Interviewer: How does a nanobody grip a surface of beta strands where charged side chains lie among threonines and small hydrophobic groups? That is the problem on this lipid/polyisoprenoid-binding YceI-like domain-containing protein.

The target sequence is: MGIFGRKNTTDTTSTTATAPTAAVSPELAALTGTYTIDPAHTTIGFVARHAMVTNVKGGFQEFEGTLHLDGGDPAKSSAVIEVRMDSIDTGSSDRDTHLKSSDFFKTDEFPTMTFRSTKAEALGGDDYRITGDLSLLGVTKPLSIDLEFNGAARDPFGNERVGFEGKTEILRSEWGLTWNAALETGGVLVSDKIKLVFDISAIKQA

The starting nanobody is: QVQLVESGGGLVQPGRSLRLSCAASGYSISLRLMAWYRQAPGKQRELVASIFAAGDTIYADSVKGRFTISRDNGKNTVYLQMNSLKPEDTAVYYCNVGQNEYWGQGTQVTVSS

Co-folded model of the target and the binder:
């Protein structure tokens, strides 16, 4: 009867369908949904080399973001993150004022930096790569970010959370930030290579 | 003080359109994510659409292709154009700034034959 009816017909075209079934994890599929970045538990940071020997670390204190996660097919996942550039904080008010000025970020003219994903890939395990367009200083260029999924949890307030860590490197000159004078008075060059570092916490919406 | 005032709701037949407005006062929306949420009776509040300061938009799957969010920063106002309305769109619609920072009082949309 039906059991014998699967008689090995194993029609070869039907065997290709097992890959989608094998890729679906009930736990990951249950994470599917729209998430809002939680700014209280998220950092969007950067590291720049100063004077060839010292790292200057900074972050952005104001940002908003929406993630669409598809736990059954990570390639359908997406993200949009928008950063308020005048929220930059490097721990030095003089440096921060200079970074916001027409010498650097021109935050009056270009108040936001935006990343909009165009592609998501599972790399195996908890590793993912998200590629998208980074718009900064009016210049839009592609950027790939390697992400590690840190897991999901329900917090004490009943929110469903997911966590990611990410990092990437950019060359600031590709976005037109080519001014090379030191961020402090000393004439010391800040490197073209900037590390971007992310620690993302997001809360599931409906 | 900050106020978000929604308007434009009402009773309409299926297939018709409505345009919701959310006027903000005491607060500039120009650099903020703005959103519309809705809550049907007995259900949790759900995201309908978001619009970022730079103009990027996000839509719930249930409304894609039918609803359009837009903003007019000069009028400090966000809109939701709702076309091809269905009975399942019946809800109170809320305007939101900063995801949970400020909320309006809501406007009722009822889609009934």

Designer: Burying polar groups costs hydration, which hydrogen bonds and packing must repay. Every structure and binding effect here is computed, with nothing measured. Numbering runs sequentially along each chain, without an antibody scheme.

Interviewer: What happens with Ala54→Gly in CDR2 and Gln99→Leu in CDR3?

Designer: The modelled interface deteriorates sharply. In the starting design, Ala54 hydrogen-bonds through its backbone to target Glu82, and Gln99 rests against target Thr36. The mutant has no reliable pose, so contacts cannot explain the loss.

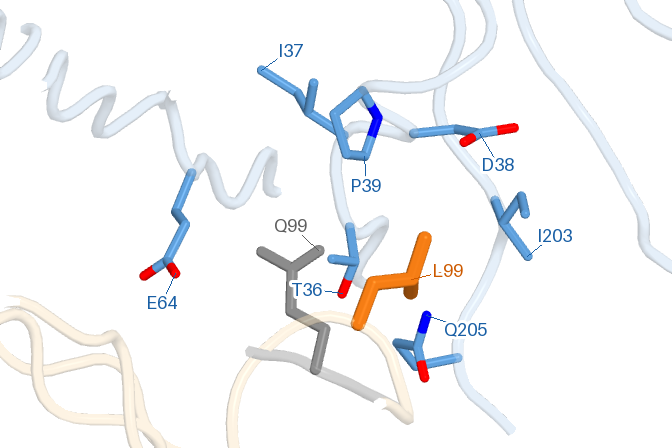
Gln99→Leu near target Thr36, Asp38 and Ile203, with the old side chain gray, the new one orange and target residues blue. Here and below, any dashes link polar atoms that lie close in one sampled model; only those that persist from model to model count as bonds in the text.

Interviewer: And Phe52→Leu and Ala53→Thr in CDR2, with Gln99→Leu?

Designer: This mutant is far less likely to bind, by the model. Phe52 normally lies across target Glu64, Gly65, Val80 and Glu82, while Ala53's backbone bonds to that same Glu82. No convincing placement emerges. Leucine may cover the patch less well than a flat ring.

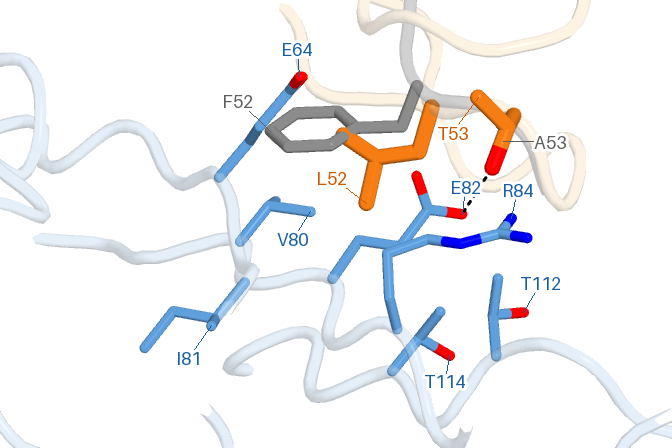
Phe52→Leu and Ala53→Thr near target Glu64, Val80 and Glu82.

Interviewer: What about Phe52→Ile with Ala54→Ser?

Designer: The modelled interaction gets much weaker, and the pose is uncertain. Isoleucine keeps the hydrophobic character but lacks the ring's broad face, though serine could share the blame.

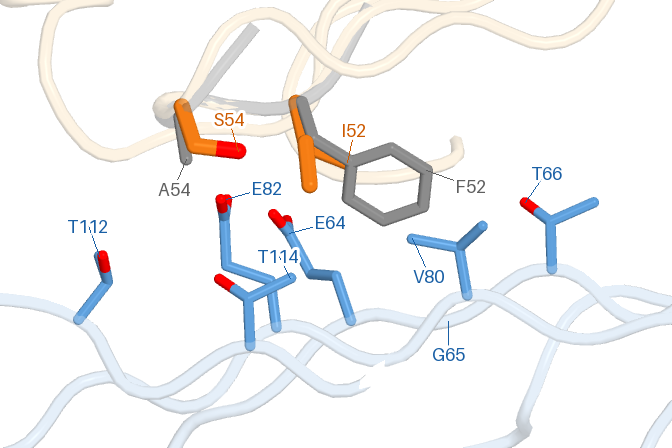
Phe52→Ile and Ala54→Ser, overlaid on the starting pose near target Gly65, Val80 and Glu82.

Interviewer: Suppose we take Phe52→Asp and Ala53→Val?

Designer: That is expected to reduce affinity greatly. There is no dependable structure, but an aspartate between target Glu64 and Glu82 would plausibly trade packing for charge repulsion.

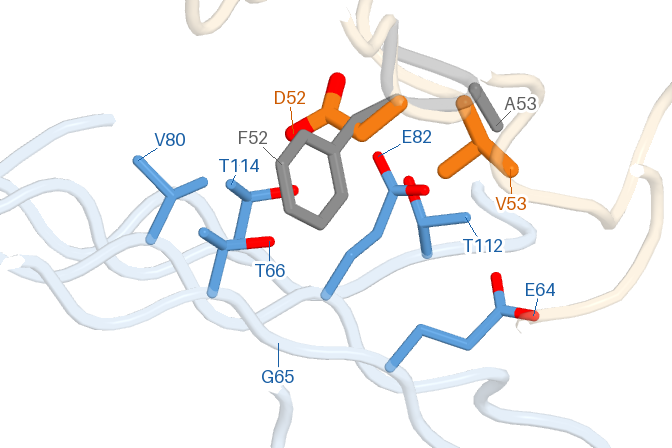
Phe52→Asp and Ala53→Val, overlaid on the starting pose near target Glu64 and Glu82.

Interviewer: How do Arg32→Ser and Leu33→Ile in CDR1 fare with Asp56→Glu in CDR2?

Designer: The modelled interface deteriorates badly, leaving no settled pose. Originally, Arg32 forms a salt bridge with target Glu64, which Leu33 also touches and bonds to through its backbone. Asp56 contacts target Val80 and pairs with target Arg116. Serine cannot keep a salt bridge, but any of these mutations could matter.

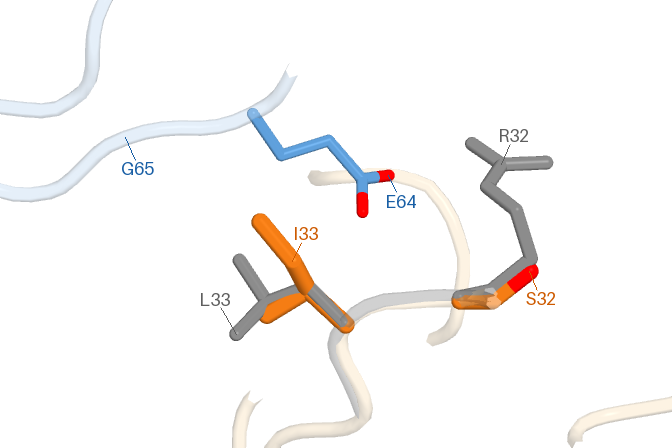
Leu33→Ile and Arg32→Ser, overlaid on the starting pose near target Glu64 and Gly65.

Interviewer: What of Phe52→Tyr with Ala53→Ser?

Designer: The modelled interaction gets weaker. Tyr52 keeps the ring's packing and adds hydrogen bonding to target Thr66, while Ser53 adds a side-chain bond to target Glu82. However, binder Leu31 in CDR1 loses contact with target Arg84. Perhaps the new bonds do not repay the cost of burying hydroxyls. The starting sequence remains the working design.

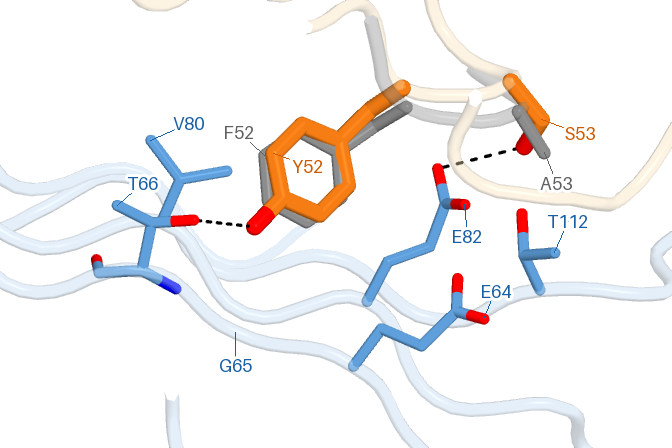
Phe52→Tyr and Ala53→Ser near target Thr66, Val80 and Glu82.

Interviewer: What about Ala54→Gly, Asp56→Leu and Gln99→Leu together?

Designer: The modelled interface improves greatly, and this becomes the working design. Gly54 keeps the backbone bond to target Glu82. Leu56 gives up the salt bridge and packs against target Val80 and Thr114, while Leu99 reaches beyond target Thr36 to Asp38 and Ile203.

The nanobody also shifts. Its framework Tyr37 meets target Ala206, its Arg45 bonds to the backbone of target Gln205, and its Thr57 backbone bonds to target Arg116. It loses the Arg32 salt bridge, Ala53's backbone bond and Leu31's contact with target Pro111.

Only Asp56→Leu separates this from the first mutant, so it makes the difference in this background. I infer that a nonpolar side chain beside target Val80 favors the new pose.

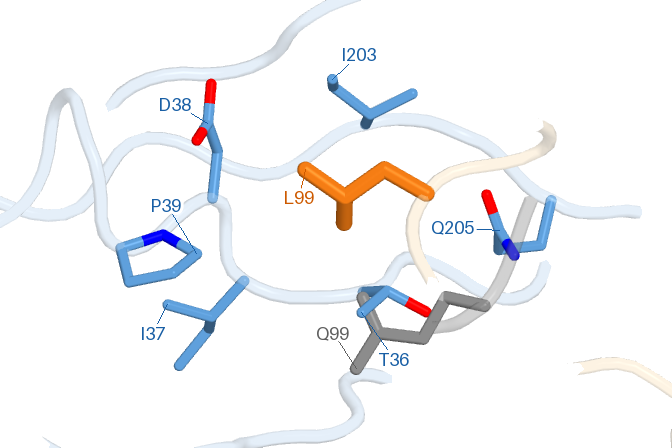
Gln99→Leu near target Thr36, Asp38 and Ile203, with the old binder overlaid on the new pose.

Interviewer: From there, what do Leu99→Ser and Asn100→Leu do in CDR3?

Designer: They are expected to reduce affinity. Ser99 exchanges leucine's packing for a hydrogen bond to target Glu64. Asn100 had bonded to the backbone of target Lys204, whereas Leu100 finds no lasting partner. Binder Gly98 also loses its backbone bond to target Gln205.

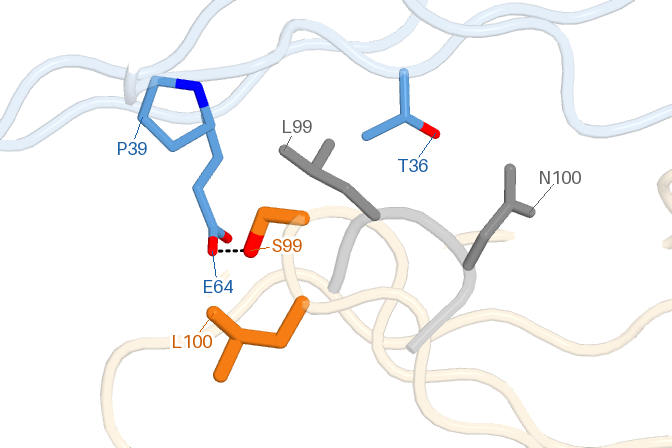
Leu99→Ser and Asn100→Leu near target Thr36, Pro39 and Glu64, with the old binder overlaid on the new pose.

Interviewer: And Leu99→Asn with Asn100→Asp?

Designer: By the model, this mutant is much less likely to bind. Asn99 touches target Thr36 and Pro39, Asp100 holds no stable contact, and Gly98's bond disappears again, although the Arg32 salt bridge returns. Aspartate lacks asparagine's hydrogen-bond donor, which may loosen the hold on the target's terminal strand.

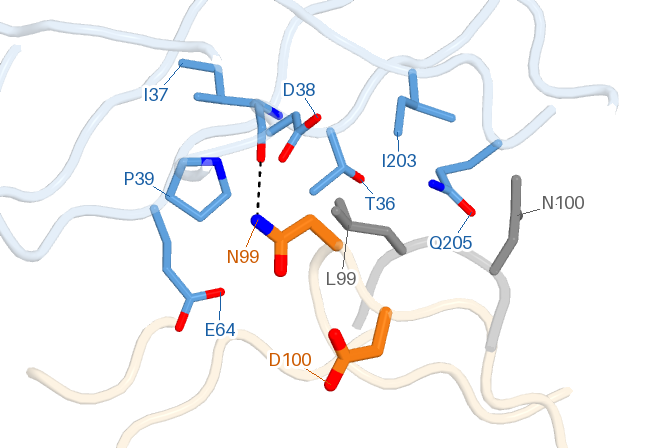
Leu99→Asn and Asn100→Asp near target Thr36, Pro39 and Gln205.

Interviewer: What follows from Gly54→Arg, Leu56→Val and Leu99→Val?

Designer: The modelled interaction gets far weaker, with no trustworthy pose. The valines may be too short to reproduce leucine's packing, or arginine may crowd the backbone approach to target Glu82.

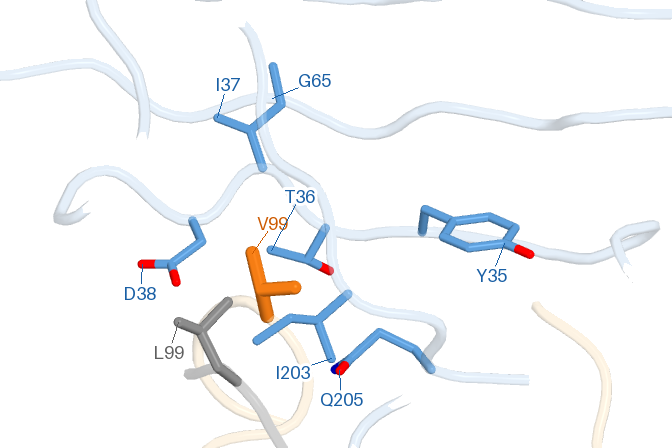
Leu99→Val, overlaid on the working design's pose near target Thr36, Asp38 and Ile203.

Interviewer: Take Leu56→Asp and Leu99→Gln, plus Ile58→Val in CDR2.

Designer: The modelled interface deteriorates markedly. Val58 keeps isoleucine's contacts with target Thr66 and Val80, and Gln99 touches target Thr36 and bonds to the backbone of target Gly65. The pose shifts, restoring the Asp56 and Arg32 salt bridges but sacrificing the contacts of binder Tyr37, Arg45 and Thr57. The leucine-supported arrangement seems worth more than those ion pairs.

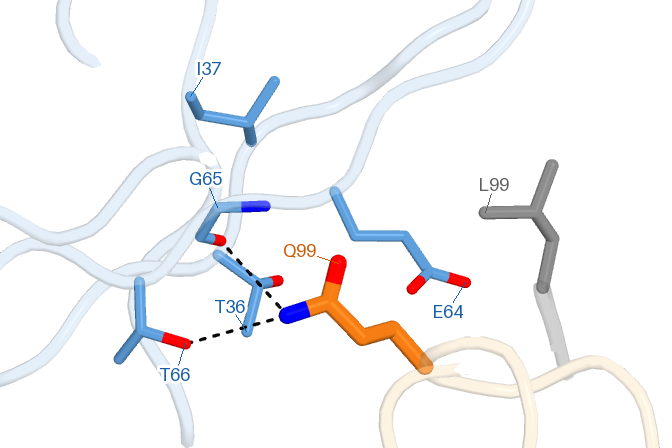
Leu99→Gln near target Thr36, Gly65 and Thr66, with the old binder overlaid on the new pose.

Interviewer: How about Gly54→Glu, Leu99→Ile and Asn100→Ser?

Designer: A large reduction in affinity is expected, and the model cannot place the nanobody with confidence. Glu54 might repel target Glu82, though the reshaped CDR3 could contribute too.

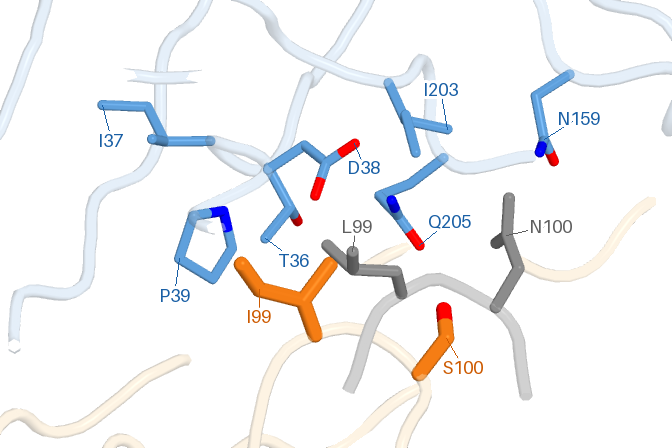
Leu99→Ile and Asn100→Ser near target Thr36, Ile203 and Gln205.

Interviewer: And Leu56→Asp with Gly98→Ala in CDR3?

Designer: The modelled interaction weakens drastically, and no clear pose remains. Aspartate returns charge beside target Val80, while alanine could restrict the backbone that bonds to target Gln205.

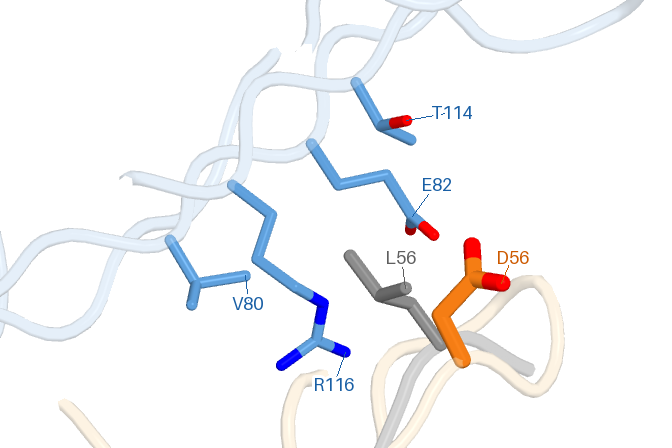
Leu56→Asp, overlaid on the working design's pose near target Val80, Thr114 and Arg116.

Interviewer: What do Leu33→Tyr, Leu56→Arg and Asn100→Tyr do?

Designer: They make binding far less likely, by the model. Without a credible pose I can only infer causes: Arg56 could repel target Arg116, and the tyrosines may be too bulky beside target Glu64 and Lys204.

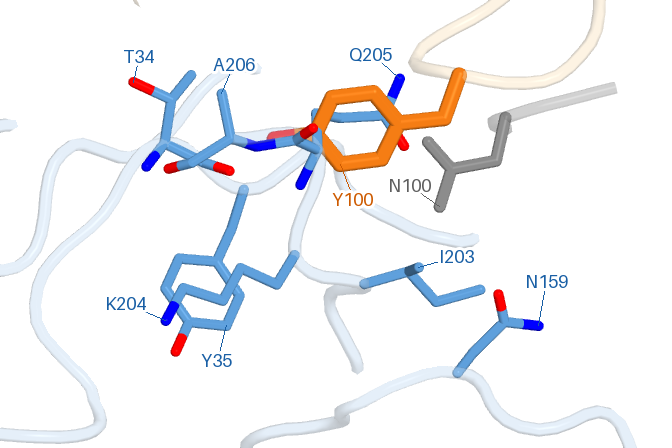
Asn100→Tyr, overlaid on the working design's pose near target Asn159, Lys204 and Gln205.

Interviewer: Within CDR1, what about Leu31→Ile, Arg32→Ser and Leu33→Lys?

Designer: The modelled interface deteriorates severely, and placement is unreliable. Leu31 and Arg32 only graze the target in the working design, so suspicion falls on losing Leu33's packing against target Glu64, although it is not tested alone.

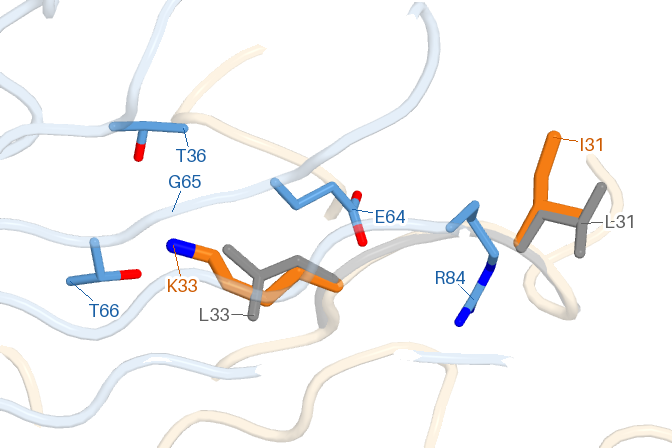
Leu31→Ile and Leu33→Lys, overlaid on the working design's pose near target Glu64 and Arg84.

Interviewer: And Ala53→Ser with Ile58→Val?

Designer: The pair is expected to enhance affinity, and the working design takes on both. Ala53 was making only glancing contact, whereas Ser53 bonds to target Glu64 through backbone and side chain, and also to target Arg84. Val58 keeps target Val80 but leaves Thr66. Leu56 gains packing and a backbone bond with target Glu82, and Leu99 a backbone bond to target Gln205. A small hydroxyl plausibly suits that charged spot, but both mutations also appear in losing mutants, so context matters and neither earns sole credit.

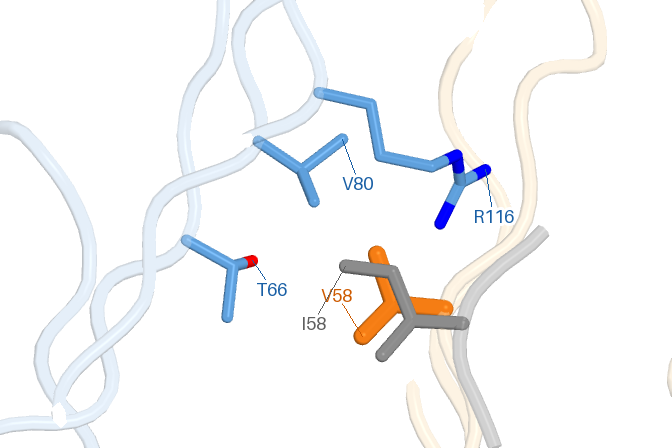
Ile58→Val near target Thr66, Val80 and Arg116.

Interviewer: What happens with Phe52→Leu, Gly98→Tyr and Leu99→Thr?

Designer: The modelled interaction gets much weaker. Leu52 retains target Glu64 and Glu82 but loses Gly65, Val80 and Ile81. Tyr98 touches target Pro39, and Thr99 keeps only target Thr36. Binder Leu33 stops packing on target Glu64, while binder Asn96 and Asn100 lose their bonds to target Gln205 and Asn159, respectively. Both CDR2 and CDR3 appear less well seated.

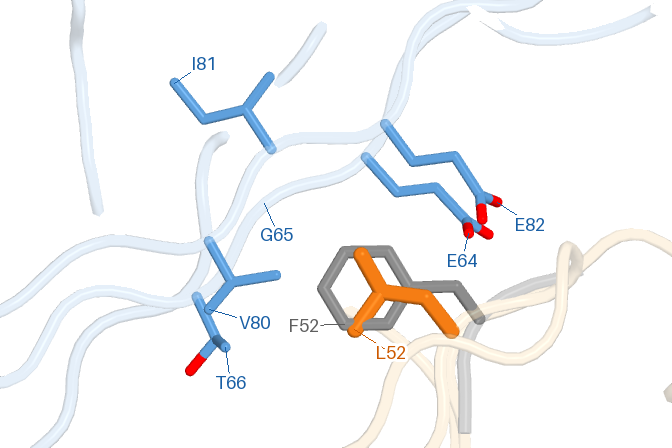
Phe52→Leu near target Gly65, Val80 and Ile81.

Interviewer: Which design comes out best overall?

Designer: The one carrying Ala53→Ser, Ala54→Gly, Asp56→Leu, Ile58→Val and Gln99→Leu. Its modelled interface is confident and far better than the starting one.

Its sequence is: QVQLVESGGGLVQPGRSLRLSCAASGYSISLRLMAWYRQAPGKQRELVASIFSGGLTVYADSVKGRFTISRDNGKNTVYLQMNSLKPEDTAVYYCNVGLNEYWGQGTQVTVSS

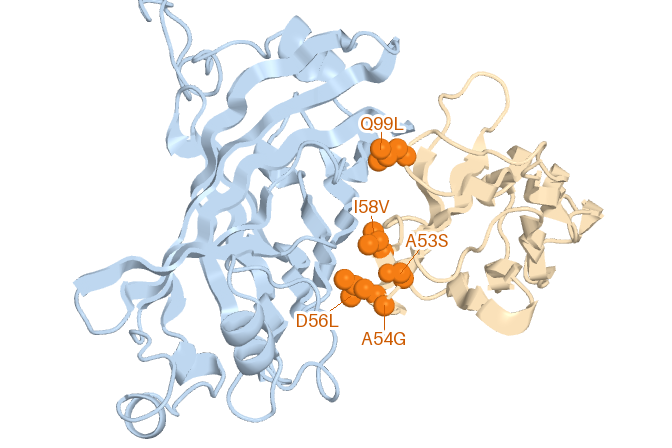
The final complex, with the target pale blue, the binder pale orange and side chains that differ from the start as orange spheres.

Interviewer: So what does this target want from a binder?

Designer: The predictions favor a CDR2 that combines nonpolar packing with backbone hydrogen bonds. Phe52 spreads a flat ring from target Gly65 to Glu82, Leu56 and Val58 meet target Val80, and the Thr57 backbone engages target Arg116. Small residues suit the positions after the ring, with Ser53 bonding to target Glu64 and Arg84, and Gly54 to target Glu82.

Elsewhere they favor Leu33 against target Glu64, Leu99 against target Thr36 and Asp38, and the amides of Asn96 and Asn100 beside target Gln205. Framework Tyr37 and Leu47 add packing on target Ala206 and Thr34, respectively.

They argue against replacing Phe52, putting charge at binder positions 54 or 56, enlarging Gly98, or sacrificing packing to recover salt bridges. Since the mutations come in groups, most of these warnings remain inferences.